# Mutating a minibinder against a Streptomyces LuxR-type regulator

The target was a LuxR C-terminal-related transcriptional regulator from Streptomyces, possibly just one domain of it.

Target sequence: MTGPGRPRLGERRRGGRGAGRGRDAEAALSRIEELTLAERDVLRLLGTGLSNAEIAGQLYLSAGTVKAHISRTLTRTGCANRVQAAVLAHDVGLLNDR

Starting minibinder, 80 residues: MPVRRFFRSNPEIWRKLRRDPIPREALREFLRSYRAYQNAPPDSDPSDDFYMSVVKLFDVAKRYLSPEERDALKALLRRQ

The target's site combined two mostly helical stretches with their adjoining loops, Leu45 to Ser51 and Asn81 to Asp91. The binder faced it mainly with helices 4 and 5. All structures and binding outcomes here were computed, not measured. Each mutant was compared with the template, the best design up to that point.

## Val54 to Lys, Phe58 to Gln

In helix 4, binder Val54 rested on target Val83, and Phe58 on target Val87 and His90. The modelled interaction got much weaker, leaving no reliable pose. Polar side chains probably suited these valines poorly.

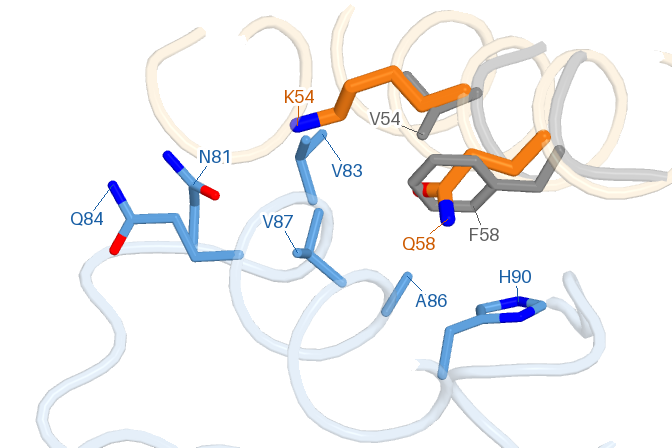
Val54 to Lys and Phe58 to Gln, overlaid on the template's pose near target Val83, Val87 and His90, with old side chains gray, new ones orange and target residues blue. Only one of the repeated predictions is pictured each time, with dashes for its possible hydrogen bonds; a bond that most other predictions lack is treated as absent in the text.

## Phe58 to Pro, Lys74 to Leu

Binder Phe58 and helix 5's Lys74 both touched target Val87, and the lysine formed a salt bridge with target Asp91. Predicted binding was sharply reduced, with no dependable placement. Proline, which lacks a backbone NH, may have disrupted helix 4.

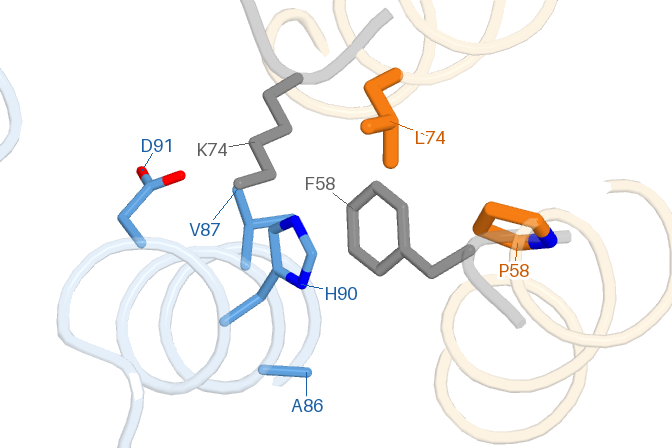
Phe58 to Pro and Lys74 to Leu beside target Val87, His90 and Asp91.

## Tyr51 to Ile, Lys74 to Arg, Leu77 to Ile, Gln80 to Lys

Binder Tyr51 hydrogen-bonded to the target backbone at Leu46, Gly49 and Leu50 and leaned against Arg82. Lys74 paired with target Asp91, Leu77 grazed target Val83, Gln84 and Val87, and Gln80's backbone bonded to target Asn81. The set was predicted to be highly deleterious, and docking became uncertain. Losing tyrosine's hydrogen bonds was one plausible cause.

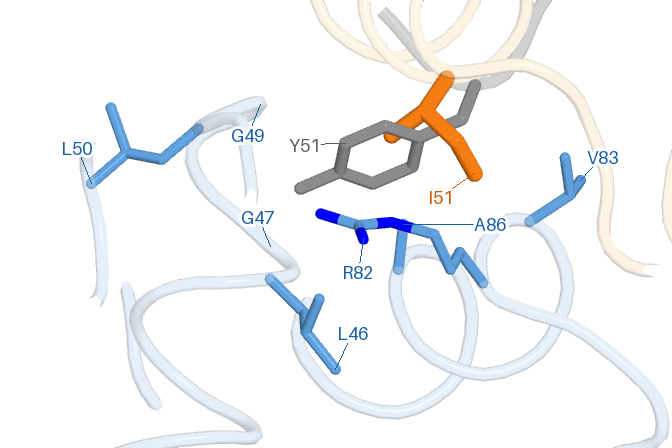
Tyr51 to Ile, superimposed on the template's pose by target Leu46, Gly49 and Leu50.

## Tyr51 to Phe, Val55 to Ala, Leu77 to Ile, Arg79 to Glu

Beside the hydrogen-bonding Tyr51, binder Val55 lay against target Gly47, Thr48 and Gly49. Leu77 and Arg79 only brushed target Gln84. These mutations were predicted to destabilize the complex greatly, and no convincing pose emerged. The missing hydroxyl and alanine's shorter reach could both have loosened helix 4's fit.

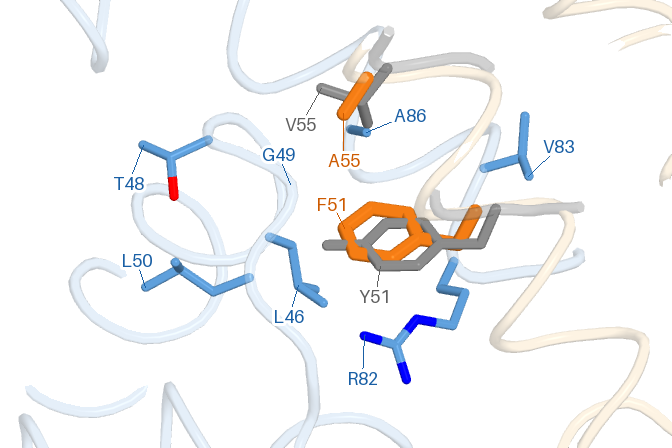
Tyr51 to Phe and Val55 to Ala near target Leu46, Thr48 and Gly49.

## Tyr51 to Ala, Arg78 to Glu

Binder Tyr51 gripped the backbone around target Gly49, while Arg78 formed salt bridges with target Asp24 and Asp91. Predicted binding fell steeply, and the binder's position was unresolved. Alanine removed the ring, and glutamate may have been repelled by the aspartates.

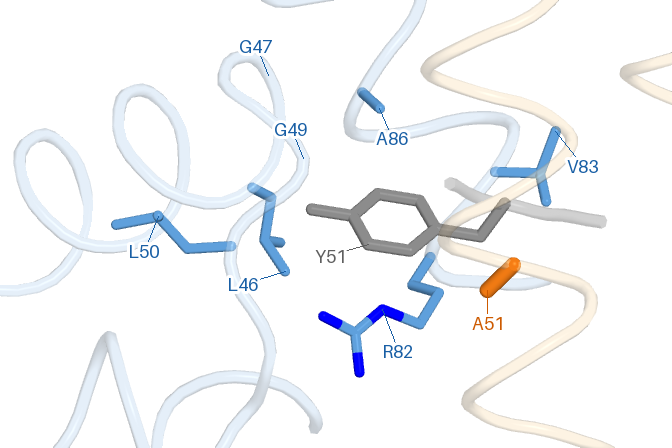
Tyr51 to Ala with target Leu46, Gly49 and Arg82.

## Tyr51 to Phe, Leu76 to Phe

Binder Tyr51 hydrogen-bonded to the target backbone, whereas Leu76 had no consistent contact. The pair was predicted to diminish binding severely, without a trustworthy pose. Phenylalanine keeps tyrosine's ring but lacks its hydroxyl, suggesting that group mattered, although Phe76 could have disturbed the binder's fold.

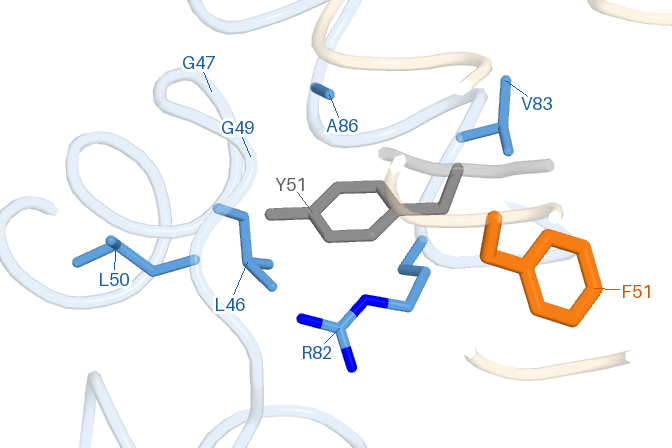
Tyr51 to Phe facing target Leu46, Gly49 and Leu50.

## Phe50 to Ile, Val55 to Met

Binder Phe50 covered target Val83, and Val55 met target Gly47 through Gly49. The modelled interaction got weaker. Ile50 kept the Val83 contact, while Met55 touched target Gly49 and Ala86. Binder Ser47 and Asp48 gained contact with target Arg82, the latter through a salt bridge, and Tyr51 with target Leu50. Methionine may have fitted the shallow, glycine-rich surface less snugly.

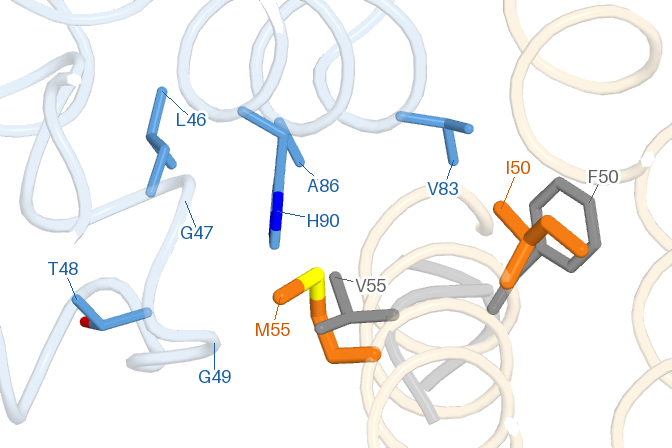
Phe50 to Ile and Val55 to Met against target Gly49, Val83 and Ala86.

## Asp48 to Trp, Gln80 to Val

Binder Asp48 in helix 4 skimmed target Arg82, and the terminal Gln80 bonded to target Asn81. Predicted binding was reduced, and the pose was uncertain. Tryptophan may have been too bulky, since a backbone bond like Gln80's need not depend on the side chain.

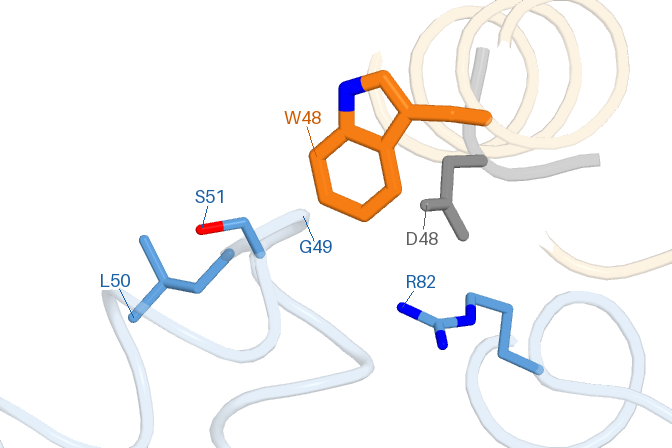
Asp48 to Trp near target Ser51 and Arg82.

## Lys74 to Leu, Leu77 to Ile

Binder Lys74 touched target Val87 and Asp91, while Leu77 made only glancing contacts. The mutations were predicted to be deleterious, with no firm placement. Leucine perhaps gave up the salt bridge without compensating packing, and β-branched isoleucine may have suited the helix less well.

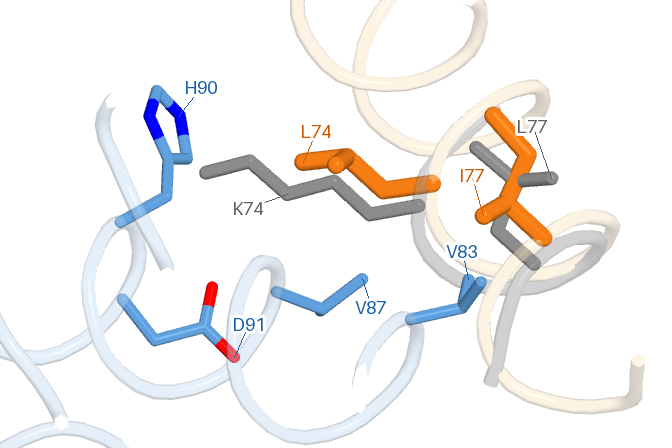
Lys74 to Leu and Leu77 to Ile by target Val83, Val87 and Asp91.

## Val55 to Gln, Arg78 to Gln

Binder Val55 sat on target Gly47 through Gly49, and Arg78 paired with target Asp24 and Asp91. The mutant was predicted to destabilize the complex markedly and had no credible pose. An amide pressed against the glycine-rich patch may have lacked hydrogen-bond partners.

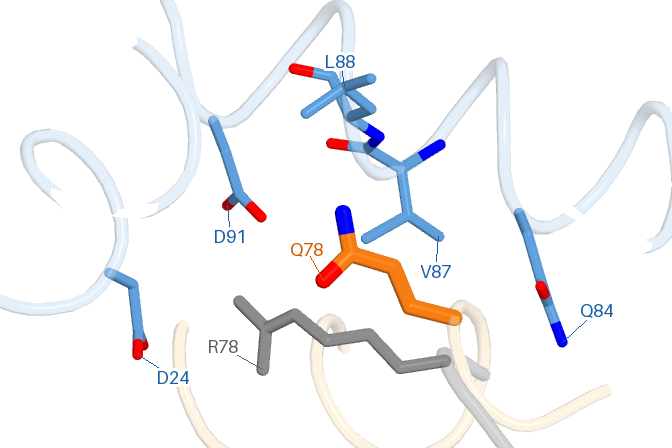
Arg78 to Gln, placed on the template's pose near target Asp24, Gln84 and Asp91.

## Val55 to Asn, Leu77 to Ile

Binder Val55 nestled against target Gly47 through Gly49, and Leu77 lightly met target Val83 and Val87. The modelled interaction got far weaker, with docking unresolved. Asparagine is near valine's size, so polarity may have hurt, though Ile77 could have shared the blame.

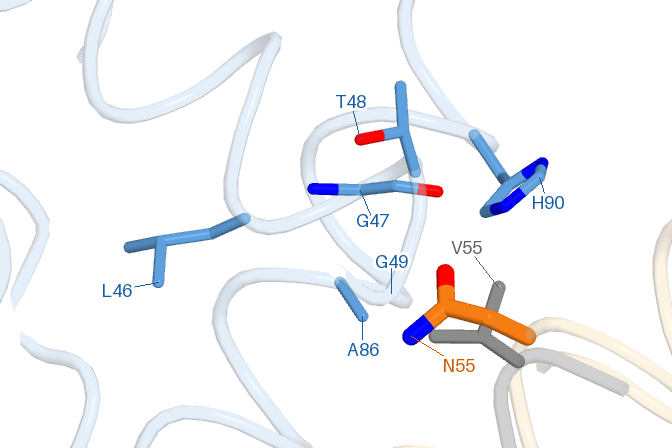
Val55 to Asn beside target Gly47, Thr48 and Gly49.

## Tyr37 to Leu, Tyr51 to Phe, Lys74 to Trp, Gln80 to Val

Binder Tyr37, in helix 3, and Gln80 hydrogen-bonded to target Asn81. Tyr51 held the target backbone, and Lys74 paired with target Asp91. Predicted binding was greatly reduced, and no pose was reliable. Tyr51's hydroxyl was again a suspect, but only one of several.

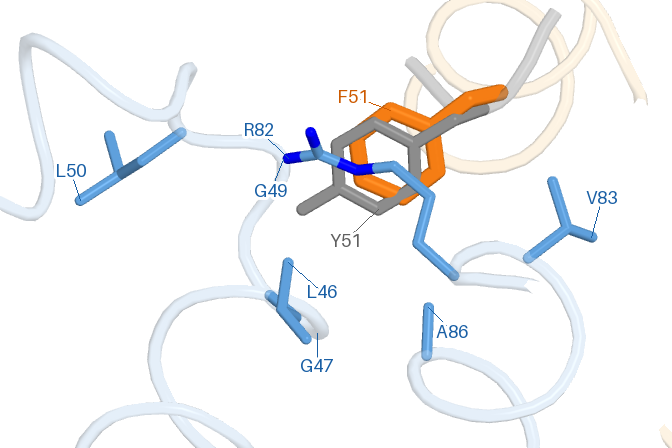
Tyr51 to Phe among target Leu46, Gly49, Leu50 and Arg82.

## Tyr51 to Asn, Arg78 to Lys

Binder Tyr51 reached target Leu46, Gly49 and Leu50, and Arg78 reached target Asp24 and Asp91. This combination was predicted to be very deleterious, with no clear binding mode. Lysine preserved the charge, while asparagine was probably too short to reproduce tyrosine's hydrogen bonds.

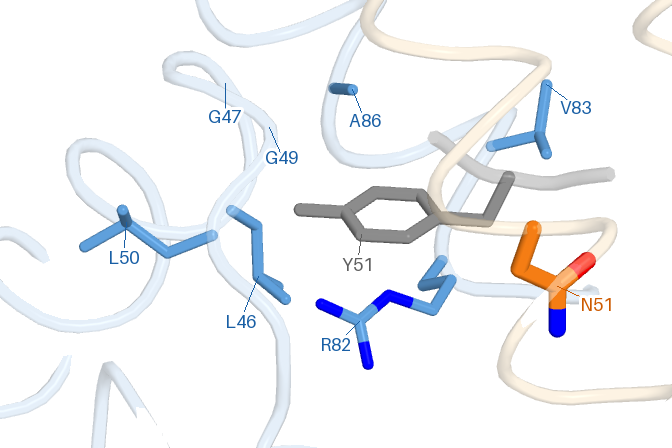
Tyr51 to Asn opposite target Leu46, Gly49 and Leu50.

## Tyr51 to Glu, Lys74 to Glu

Binder Tyr51 bonded to the target backbone, and Lys74 to target Asp91. The glutamates were predicted to diminish binding drastically, leaving the pose in doubt. A carboxylate cannot normally donate hydrogen bonds as tyrosine does, and Glu74 probably repelled Asp91.

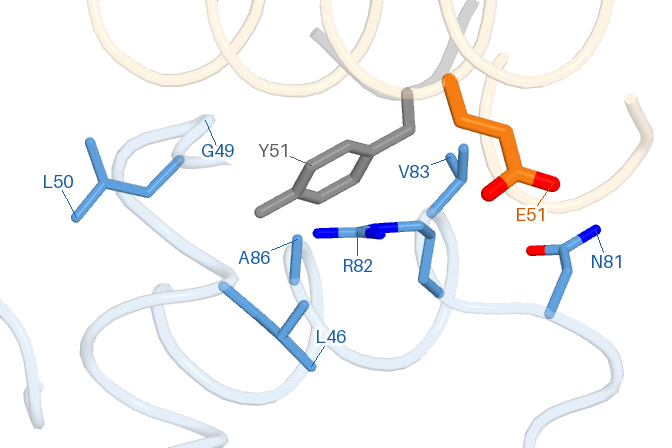
Tyr51 to Glu near target Leu46, Gly49 and Arg82.

## Asp48 to Met, Phe58 to Leu

Binder Asp48 scarcely reached target Arg82, and Phe58 lay on target Val87 and His90. Predicted binding was greatly improved, making this mutant the template. Met48 packed against Arg82, and Leu58 kept phenylalanine's partners. Binder Tyr51 and Leu77 gained packing on target Val83 and Val87, respectively, although Tyr37 lost its bond to target Asn81. Flexible methionine may have suited arginine's aliphatic stem, and the smaller leucine may have let the helices settle closer. Neither was tested alone.

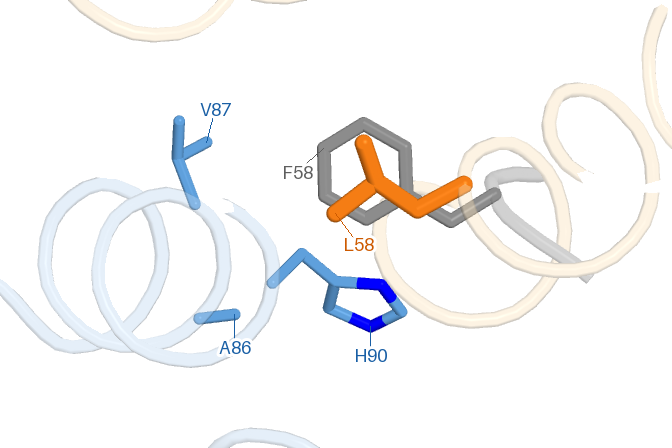
Phe58 to Leu against target Ala86, Val87 and His90.

## Met52 to Arg, Arg79 to Gln

Binder Met52 in helix 4 grazed target Gly49, and Arg79 had no steady partner in this template. The pair was predicted to be beneficial and was carried forward. Arg52 still only grazed Gly49 and Gln79 had no lasting contact, so the contacts did not explain the gain.

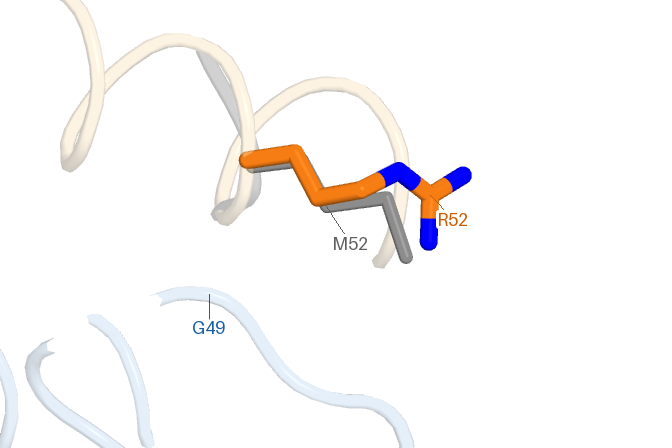
Met52 to Arg next to target Gly49.

## Asp59 to Ser, Lys74 to Arg

Binder Asp59 brushed target His90, while Lys74 touched target Val87 and paired with Asp91. Predicted binding was essentially unchanged, so the template stayed. Ser59 had no steady contact, and Arg74 preserved lysine's interactions, probably because it is likewise long and positive. Binder Lys62 gained a hydrogen bond to target Leu95's backbone, and Arg78 packed against target Asp24.

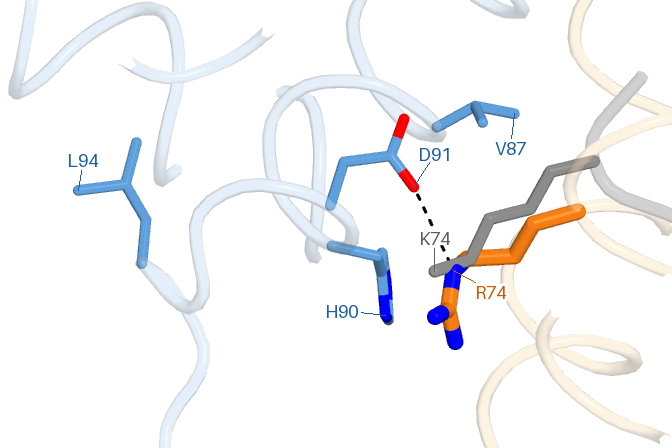
Lys74 to Arg with target Val87 and Asp91.

## Asp59 to Glu, Asp71 to Arg, Lys74 to Phe, Arg78 to Ala

Binder Asp59 skimmed target His90, and Asp71 in helix 5 sat near the like-charged target Asp24. Lys74 and Arg78 both touched target Val87 and formed salt bridges with Asp91. The set was predicted to boost binding and became the template. Phe74 packed against target His90 and Asp91, while Ala78 just grazed target Gln84 and Val87. Glu59 still skimmed His90, and Arg71 had no steady partner. Aromatic packing and relief of the repulsion from Asp24 may together have outweighed the lost salt bridges.

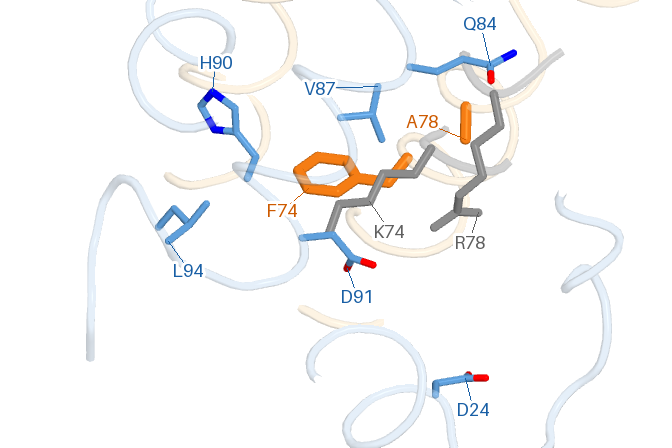
Lys74 to Phe and Arg78 to Ala by target Gln84, Val87, His90 and Asp91.

## The final design

That last template was the best overall, with a confidently modelled interface and far stronger predicted binding than the start. It carried the new residues Met48, Arg52, Leu58, Glu59, Arg71, Phe74, Ala78 and Gln79.

Final sequence: MPVRRFFRSNPEIWRKLRRDPIPREALREFLRSYRAYQNAPPDSDPSMDFYRSVVKLLEVAKRYLSPEERRALFALLAQQ

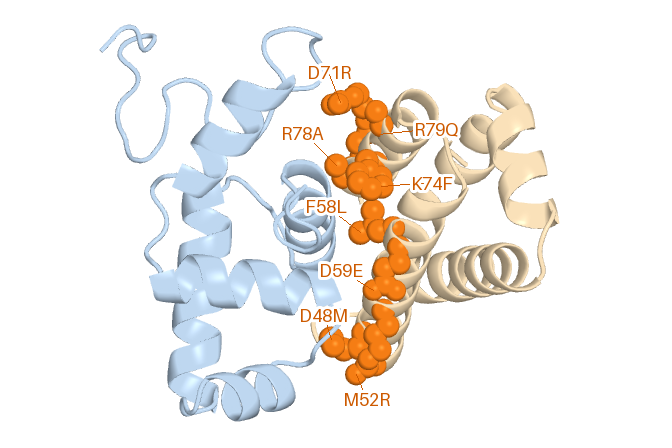
The final complex, with the target pale blue, the binder pale orange and side chains differing from the start as orange spheres.

## What this target wants

The predictions favored tyrosine at binder position 51, hydrogen-bonding to the backbone of target Leu46, Gly49 and Leu50. Every mutant replacing it fared far worse, though always with other mutations present. Around it they favored a nonpolar face on helix 4: Met48 against target Ser51 and Arg82, Phe50 and Val54 on target Val83, compact Val55 on target Gly47 through Gly49, and Leu58 on target Ala86, Val87 and His90.

Beyond helix 4, the favored design kept Gln80's backbone bond to target Asn81 and set Phe74 against target His90 and Asp91. The salt bridges to Asp91 appeared dispensable in that combination. The predictions leaned against polar replacements at binder positions 54, 55 and 58, proline within helix 4, tryptophan at 48, and acidic side chains facing target Asp24 or Asp91.